The target was an Activator of Hsp90 ATPase homologue 1/2-like C-terminal domain-containing protein from Stappiaceae, possibly a single domain of it. The binder was a 118-residue nanobody (VHH).

Target sequence: MSAVQIDLAKECQAPAEHLWDILVSPRLWWGEGVVLDPVSGGRFFEPWKDAAGEHHTHGRVLEIQAPNFLLLKWWDEGWSFETEVSFQISALKAGSHIRLVHSGWQAAPEAEQRDLIAAHRQGWSYHLENLVTFAGKN

Starting nanobody: QWQLVESGGGLVQAGGSLRLSCTASGFTFSKPIIGWYRQTAGNEREWVAFIDIGGGTAYADSVKGRFTISRDNAKNTVYLQMNSLKPEDTAVYYCAAMVPMHLDRKHWGQGTPVTVSS

Folding the sequences together gives this model.
């Protein structure tokens, strides 16, 4: 199937440089414990909890071109595979546009791919909405 | 820790209605994504409905137009209104809570049995 990736886009009322500044400060729009070091080779880190306890999601900056492009390697603790997430920001006549692509799901165990993709598509839609809303108001 | 308690199951005649409730507690982050699933003996749990953090809903084809999922944030409770029930809807109904991005890692309630008699 050709649809083995997540591809989302949203518009933001804020200019592209402001949206970028918020994007690379995930404690502002994702959660207080979420970390991104916005340099090549920098880390991404998200602590999260469920009934079994605390878990971690990791990433690494593969490419960064402020204020327009960020590419992360992305994986959960315990995965036998890694994925990639890209963010592309562009200016609009009024405001800005962000596109997110999360790919590499074919490396996941086949039986898990559908659920993983669905979970991450819903999660990214939630987080992107928070991002553009926060950036537009602050 | 997360705790989920389902209620509202029971015996109902075909064509009847029931409302299931799922009350959540112990969350350290607000607004998990909640889903309803159902299971018959010897089968895997079948997805029935979702409600996401923003209030968006989705339904399995077998229940569209008959079931409605809703949320009352003040009561930390999610409902499944089941109308026009059929004998094929007989199952144990479970709610599950999930963290955004991590919906594949479900935390389940105990289940509430529903029997629809013909």
């Amino acid at each position: 199937m050709s649809a083995v990736q997540i591809d989302l886009a949203k518009e933001c009322q804020a200019p592209a440089e402001h949206l970028w500044d918020i994007l690379v400060s995930p404690r502002l729009w994702w959660g207080e414990g979420v970390v991104l070091d916005p340099v090549s080779g920098g880390r991404f880190f998200e602590p999260w909890k469920d009934a079994a306890g605390e878990h971690h999601t990791h990433g690494r900056v593969l490419e960064i071109q402020a204020p327009n492009f960020l590419l992360l390697k992305w994986w959960d603790e315990g995965w036998s595979f890694e994925t990639e997430v890209s963010f592309q920001i562009s200016a609009l006549k009024a405001g800005s546009h962000i596109r997110l692509v999360h790919s590499g799901w074919q490396a996941a165990p086949e039986a898990e791919q559908r659920d993983l993709i669905a979970a991450h598509r819903q999660g990214w839609s939630y987080h992107l909405e928070n991002l553009v809303t926060f950036a537009g108001k602050n | 820790q997360w705790q989920l308690v389902e209620s509202g199951g029971g015996l109902v005649q075909a064509g009847g209605s029931l409302r299931l409730s799922c009350t959540a507690s112990g969350f350290t982050f607000s607004k998990p994504i909640i889903g309803w699933y159902r299971q018959t003996a010897g089968n895997e749990r079948e997805w029935v409905a979702f409600i996401d953090i923003g209030g968006g809903t989705a339904y399995a084809d077998s229940v569209k137009g008959r079931f409605t999922i809703s949320r009352d944030n003040a009561k930390n409770t999610v409902y499944l209104q089941m109308n026009s029930l059929k004998p094929e809807d007989t199952a144990v109904y479970y709610c599950a809570a999930m963290v955004p991005m991590h919906l594949d890692r479900k935390h389940w309630g105990q289940g509430t049995p529903v029997t629809v008699s013909s």

The target site combined a helix bearing Ala119, His120, Gln122, Gly123, Trp124, Tyr126 and His127 with nearby Trp30, strand residues including Trp48, Trp74 and Asp76, and the loop around Asp50. Numbering runs sequentially along each chain and follows no antibody scheme.

All structures and binding changes were computed predictions, not experimental observations. Each trial made replacements in the parent, the best design up to that point.

## Trial 1: M101Y

Tyrosine replaced Met101 in the binder's CDR3. The starting design had no reliable placement on the target, so the methionine's partners were unknown. When M101Y was introduced, predicted binding declined. The variant could not be placed either, leaving the decline unexplained.

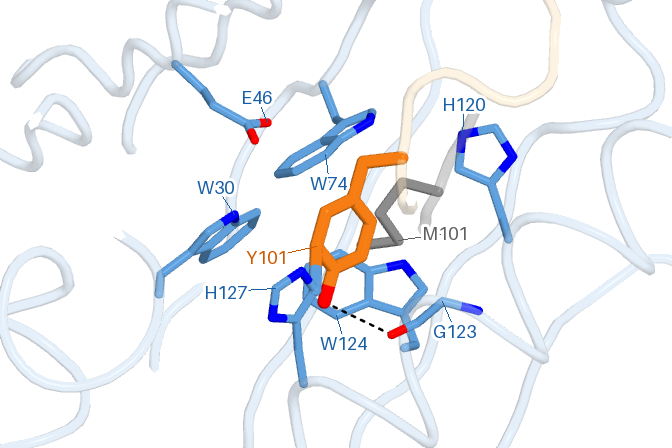
M101Y near target Trp30, Trp124 and His127, with the old side chain gray, the new one orange and target residues blue. In every panel, a dashed line is a polar contact in that particular model; the discussion ignores those that don't recur across predictions.

## Trial 2: I53P

Proline replaced CDR2 Ile53, whose contacts were likewise unknown. The predicted verdict was an improved binder, and I53P was carried forward. The nanobody now took a defined position, with Pro53 grazing target Tyr126. So light a contact suggested that proline helped mainly by restricting the loop's shape.

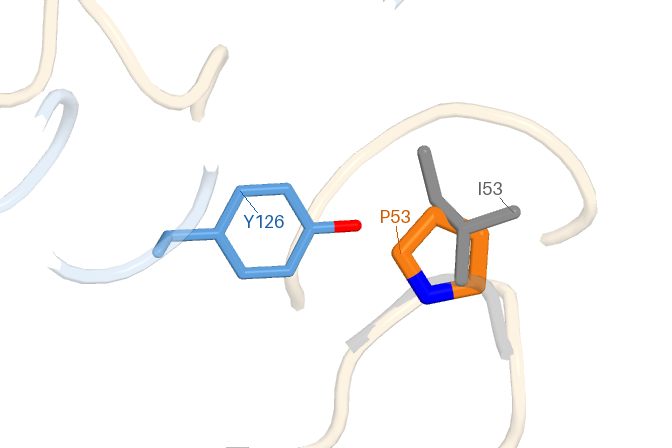
Overlay of I53P beside target Tyr126.

## Trial 3: M101I/R105N

In the parent's CDR3, Met101 nestled among target Trp30, His120, Gly123, Trp124 and His127. Binder Arg105 lay against target Trp48, formed a salt bridge with Asp50 and hydrogen-bonded to His55. The binder carrying M101I/R105N was predicted to underperform the parent. Its placement became uncertain. Branching at 101 or the lost charge at 105 could have been responsible.

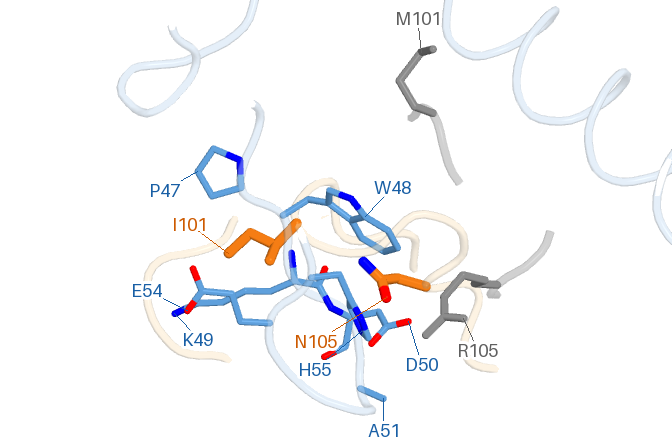
Overlay of M101I/R105N with target Trp48, Asp50 and His55.

## Trial 4: P53V/H102N

Binder Pro53 brushed target Tyr126, while CDR3 His102 rested on target Trp48 and hydrogen-bonded to it. With P53V/H102N in place, the nanobody was expected to bind worse. No dependable complex emerged. Valine may have loosened CDR2, or asparagine may have been a poor substitute for the histidine ring.

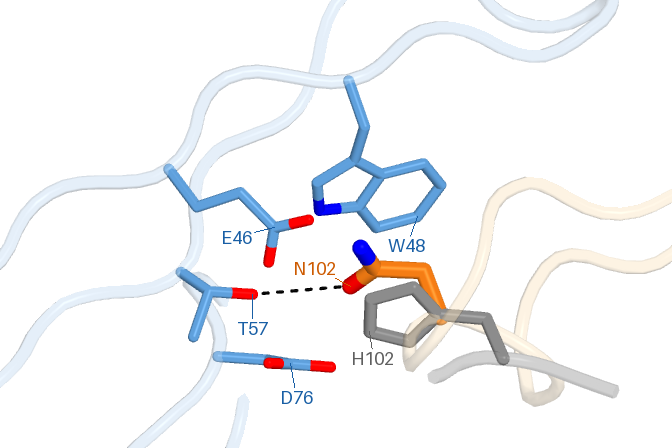
H102N near target Glu46, Trp48 and Asp76.

## Trial 5: M101L

Leucine replaced binder Met101 in the target pocket lined by Trp30, Trp124 and neighboring histidines. Predicted binding suffered. The variant had no settled position, suggesting that similar size and hydrophobicity were not enough to stand in for methionine.

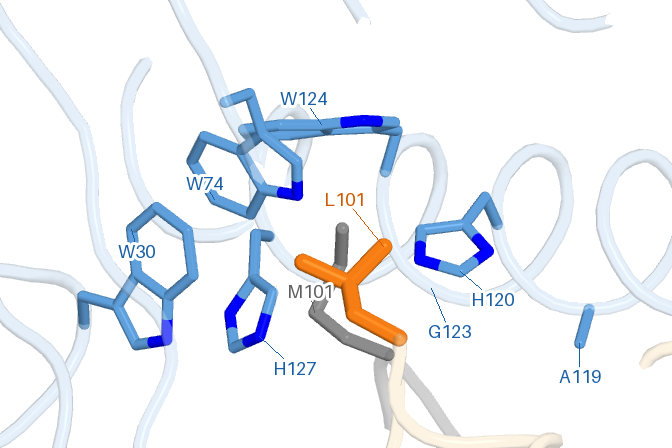
M101L among target Trp30, His120 and Trp124.

## Trial 6: F50I

Isoleucine replaced CDR2 Phe50, which only skimmed target Gln122. Modelled binding deteriorated relative to the parent, and the docking became unreliable. The faint contact did not explain this, though the ring may have supported the binder's own loops.

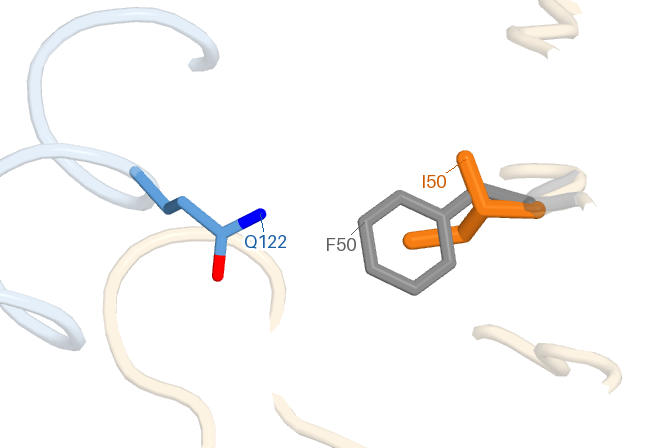
Overlay of F50I beside target Gln122.

## Trial 7: M101W

Tryptophan replaced binder Met101, which lay against target Gly123 and the surrounding aromatic rings. With this replacement, predicted binding declined sharply. No new contacts could be trusted, but the rigid indole was probably too bulky for the pocket.

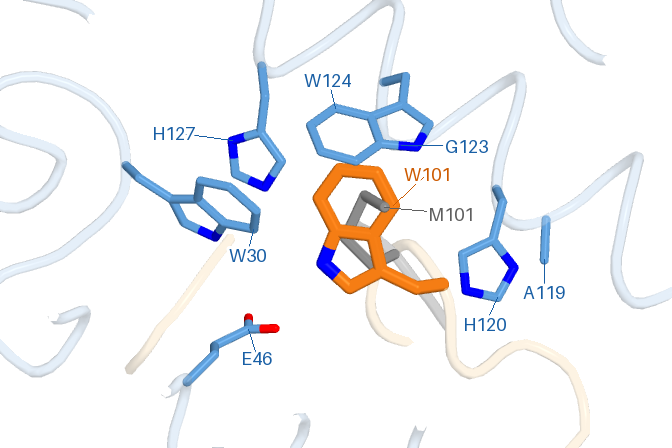
M101W among target Trp30, Gly123 and Trp124.

## Trial 8: D104F/R105Q

CDR3 Asp104 touched target Ala119, and its neighbor Arg105 engaged target Trp48, Asp50 and His55. The computed verdict on D104F/R105Q was an impaired binder, with no clear orientation on the target. Losing the salt bridge was a plausible cause, although the phenylalanine's effect could not be separated.

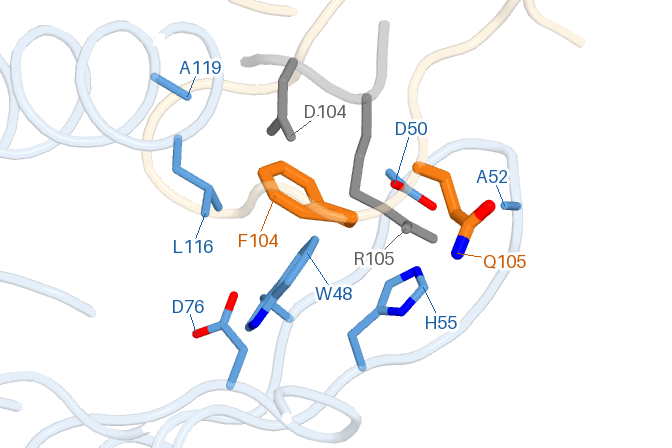
D104F/R105Q near target Trp48, Asp50 and Ala119.

## Trial 9: P100L/R105I

CDR3 Pro100 sat against target Tyr126 and His127, while binder Arg105 paired with target Asp50. The P100L/R105I variant fell short of the parent in predicted binding. Its interface was unresolved. The pair removed both a backbone constraint and a positive charge, and either could have mattered.

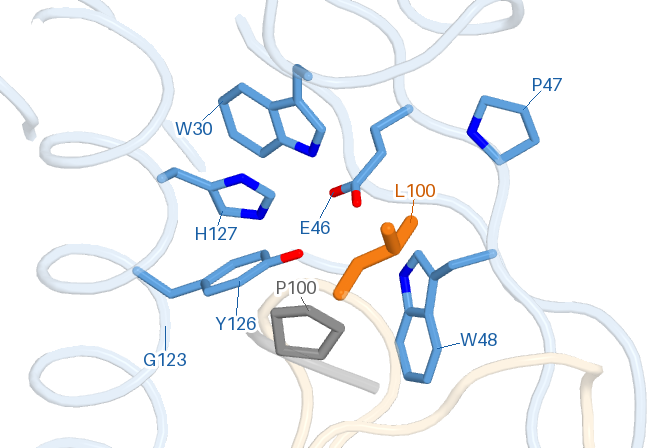
P100L near target Tyr126 and His127.

## Trial 10: M101T

Threonine replaced binder Met101 in the target's Trp30 and Trp124 pocket. With M101T in place, the nanobody was expected to bind far worse. It could no longer be positioned reliably. A short, polar, branched side chain probably left the aromatic pocket poorly filled.

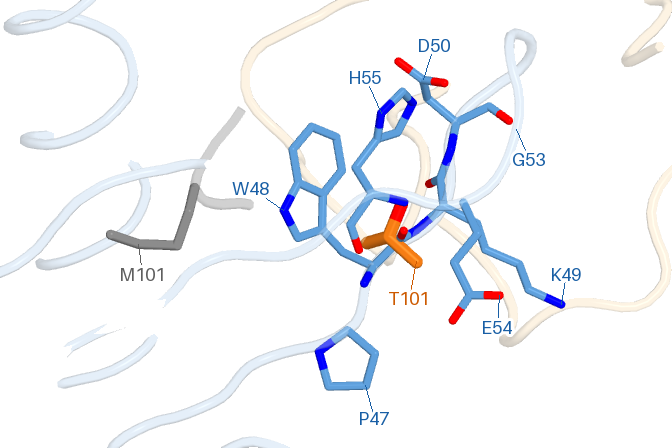
Overlay of M101T with target Trp48, Lys49 and Asp50.

## Trial 11: D104Y

Tyrosine replaced binder Asp104, whose only partner was target Ala119. Predicted binding improved, and D104Y was kept. Tyr104 lay along target Leu116, Ala119 and His120 and hydrogen-bonded to Asp76. The ring likely covered the helix better, while its hydroxyl suited an acidic neighbor that aspartate would repel. Elsewhere, binder Phe29 met target Trp48 and Glu54, and binder Pro53 settled against target Tyr126 as binder Ile33 left it.

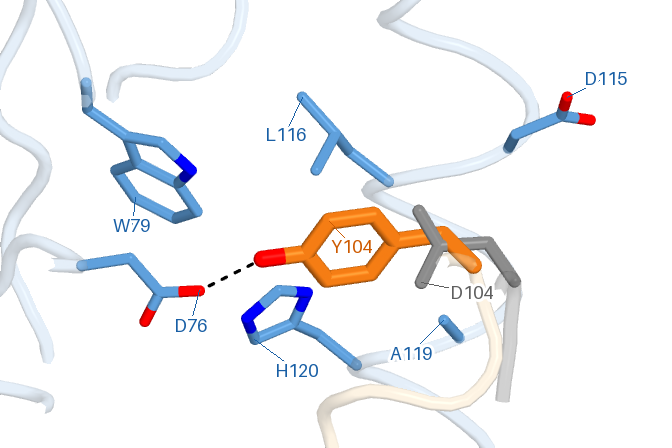
D104Y with target Asp76, Leu116, Ala119 and His120.

## Trial 12: M101Y/R105I

In the new parent, Met101 also reached target Trp74 in its pocket, and binder Arg105 leaned on target Trp48. With M101Y/R105I, modelled binding deteriorated greatly, and no credible binding arrangement remained. Crowding by tyrosine would fit trial 1, but the loss of arginine may have contributed.

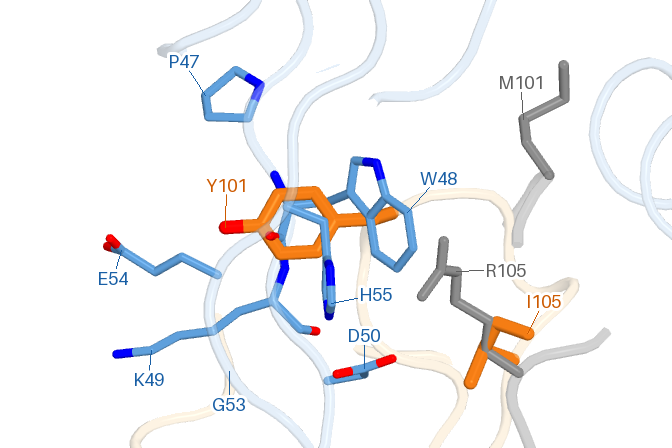
Overlay of M101Y/R105I with target Trp48, Asp50 and His55.

## Trial 13: P32Y/G56S

Neither CDR1 Pro32 nor CDR2 Gly56 touched the target consistently. When P32Y/G56S was introduced, predicted binding improved, and both replacements were retained. Tyr32 hydrogen-bonded to the backbone of target Lys49, whereas Ser56 found no lasting partner. Binder His102 gained a hydrogen bond to target Asp76, and binder Phe29 withdrew from target Trp48, Lys49 and Glu54. Tyrosine's longer reach offered one explanation, but neither replacement was tested alone.

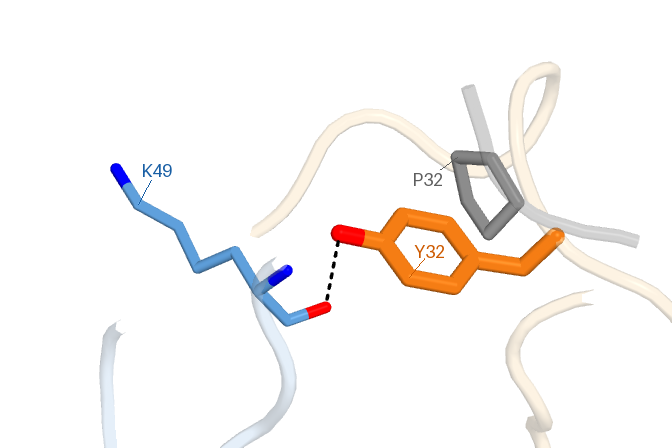
P32Y beside target Lys49.

## Trial 14: M101L

Leucine again replaced binder Met101, still enclosed by target Trp30, His120, Gly123, Trp124 and His127. The predicted result was an impaired binder. Leu101 kept those partners, reached target Trp74 and made a backbone hydrogen bond to His120. Binder His102 and Tyr104 gained hydrogen bonds to target Glu46 and Trp79, respectively, while Tyr104 lost target Ala119. These contacts did not explain the decline, though the branched side chain may have fitted with strain.

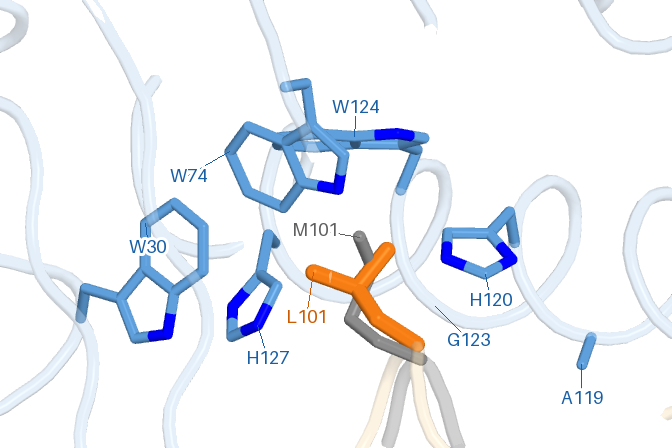
M101L among target Trp30, Trp74, His120 and Trp124.

## Trial 15: V99F/L103W

In CDR3, Val99 rested on target Trp48, and Leu103 on target Ala119 and Gln122. The binder carrying V99F/L103W was predicted to underperform the parent. Both rings kept the old partners, Trp103 added target Ala118, and binder His102 hydrogen-bonded to target Glu46. The contacts gave no clear cause, but one or both positions may have had little room for extra bulk.

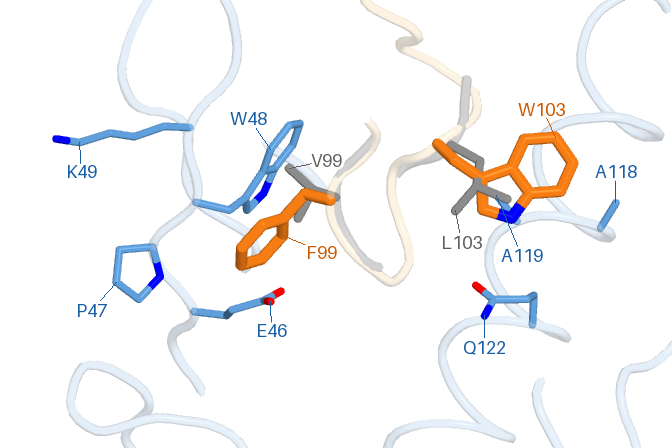
V99F/L103W with target Trp48, Ala118, Ala119 and Gln122.

## Trial 16: D52F

Phenylalanine replaced CDR2 Asp52, which lay against target Tyr126. With D52F in place, the nanobody was expected to bind better, and it became the parent. Phe52 had the same partner. An aromatic ring probably suited the tyrosine better than a carboxylate, which is costly to shield from water.

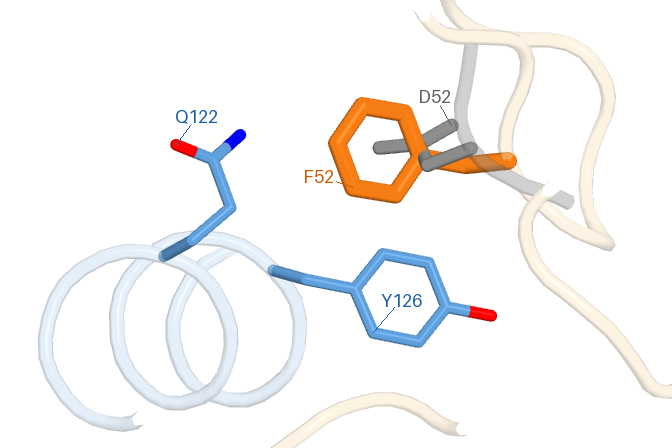
D52F beside target Gln122 and Tyr126.

## Trial 17: L103A/H107L

In CDR3, Leu103 contacted target Ala119 and Gln122, and His107 contacted target Ala51. With L103A/H107L, predicted binding improved, and both were kept. Ala103 retained only Ala119, and Leu107 just brushed Ala51. Binder Tyr104 gained target Asp115, while binder Arg105 lost a hydrogen bond to target His55. A smaller residue at 103 may have let the loop settle against the helix, but neither replacement was isolated.

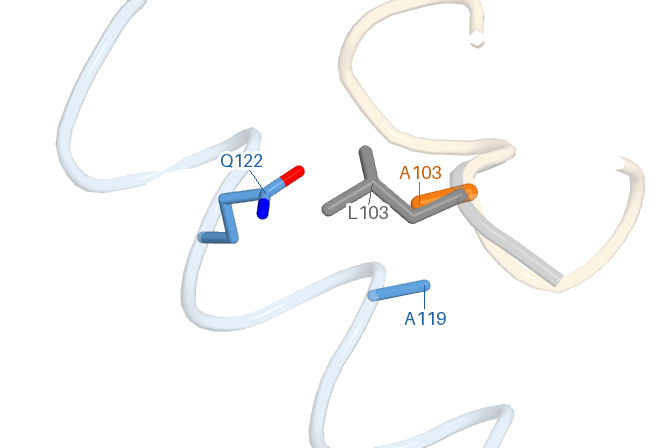
L103A beside target Ala119 and Gln122.

## The resulting design

The overall best design carried P32Y/D52F/I53P/G56S/L103A/D104Y/H107L. It was predicted to bind far better than the start, through a confidently modelled interface.

Final nanobody: QWQLVESGGGLVQAGGSLRLSCTASGFTFSKYIIGWYRQTAGNEREWVAFIFPGGSTAYADSVKGRFTISRDNAKNTVYLQMNSLKPEDTAVYYCAAMVPMHAYRKLWGQGTPVTVSS

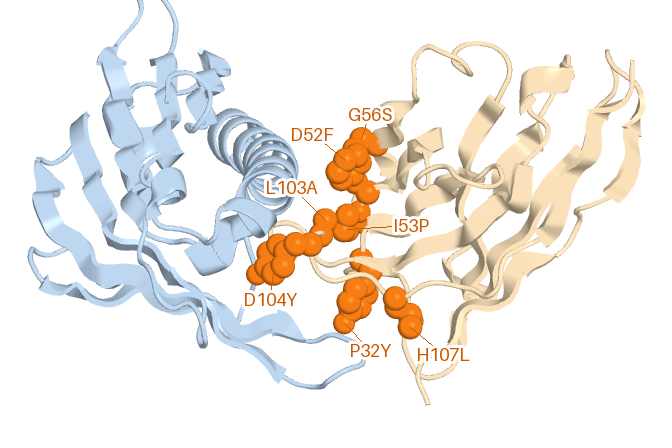
The final complex, with the target pale blue, the binder pale orange and side chains that differ from the start as orange spheres.

## What the target wanted

The predictions favored an interface built on CDR3, with flexible, unbranched Met101 in the target's aromatic pocket and Tyr104 spanning the helix and target Asp76. Binder Val99, His102 and Arg105 gathered around target Trp48, with His102 also hydrogen-bonding to target Glu46 and Arg105 pairing with target Asp50.

Around target Gln122 and Tyr126, the favored binder residues were nonpolar rings: Phe50, Phe52, Pro53 and Pro100. At the edges, binder Tyr32 bonded to the target's Lys49 backbone, framework Trp2 lay along target Lys49 to Ala51, and framework Glu44 formed a salt bridge with target Arg114.

The predictions argued against branched or aromatic residues at binder position 101, isoleucine at 50, and aspartate at 52 or 104. On the weaker evidence of paired replacements, they also discouraged enlarging positions 99 and 103 or giving up Pro100, His102 or Arg105.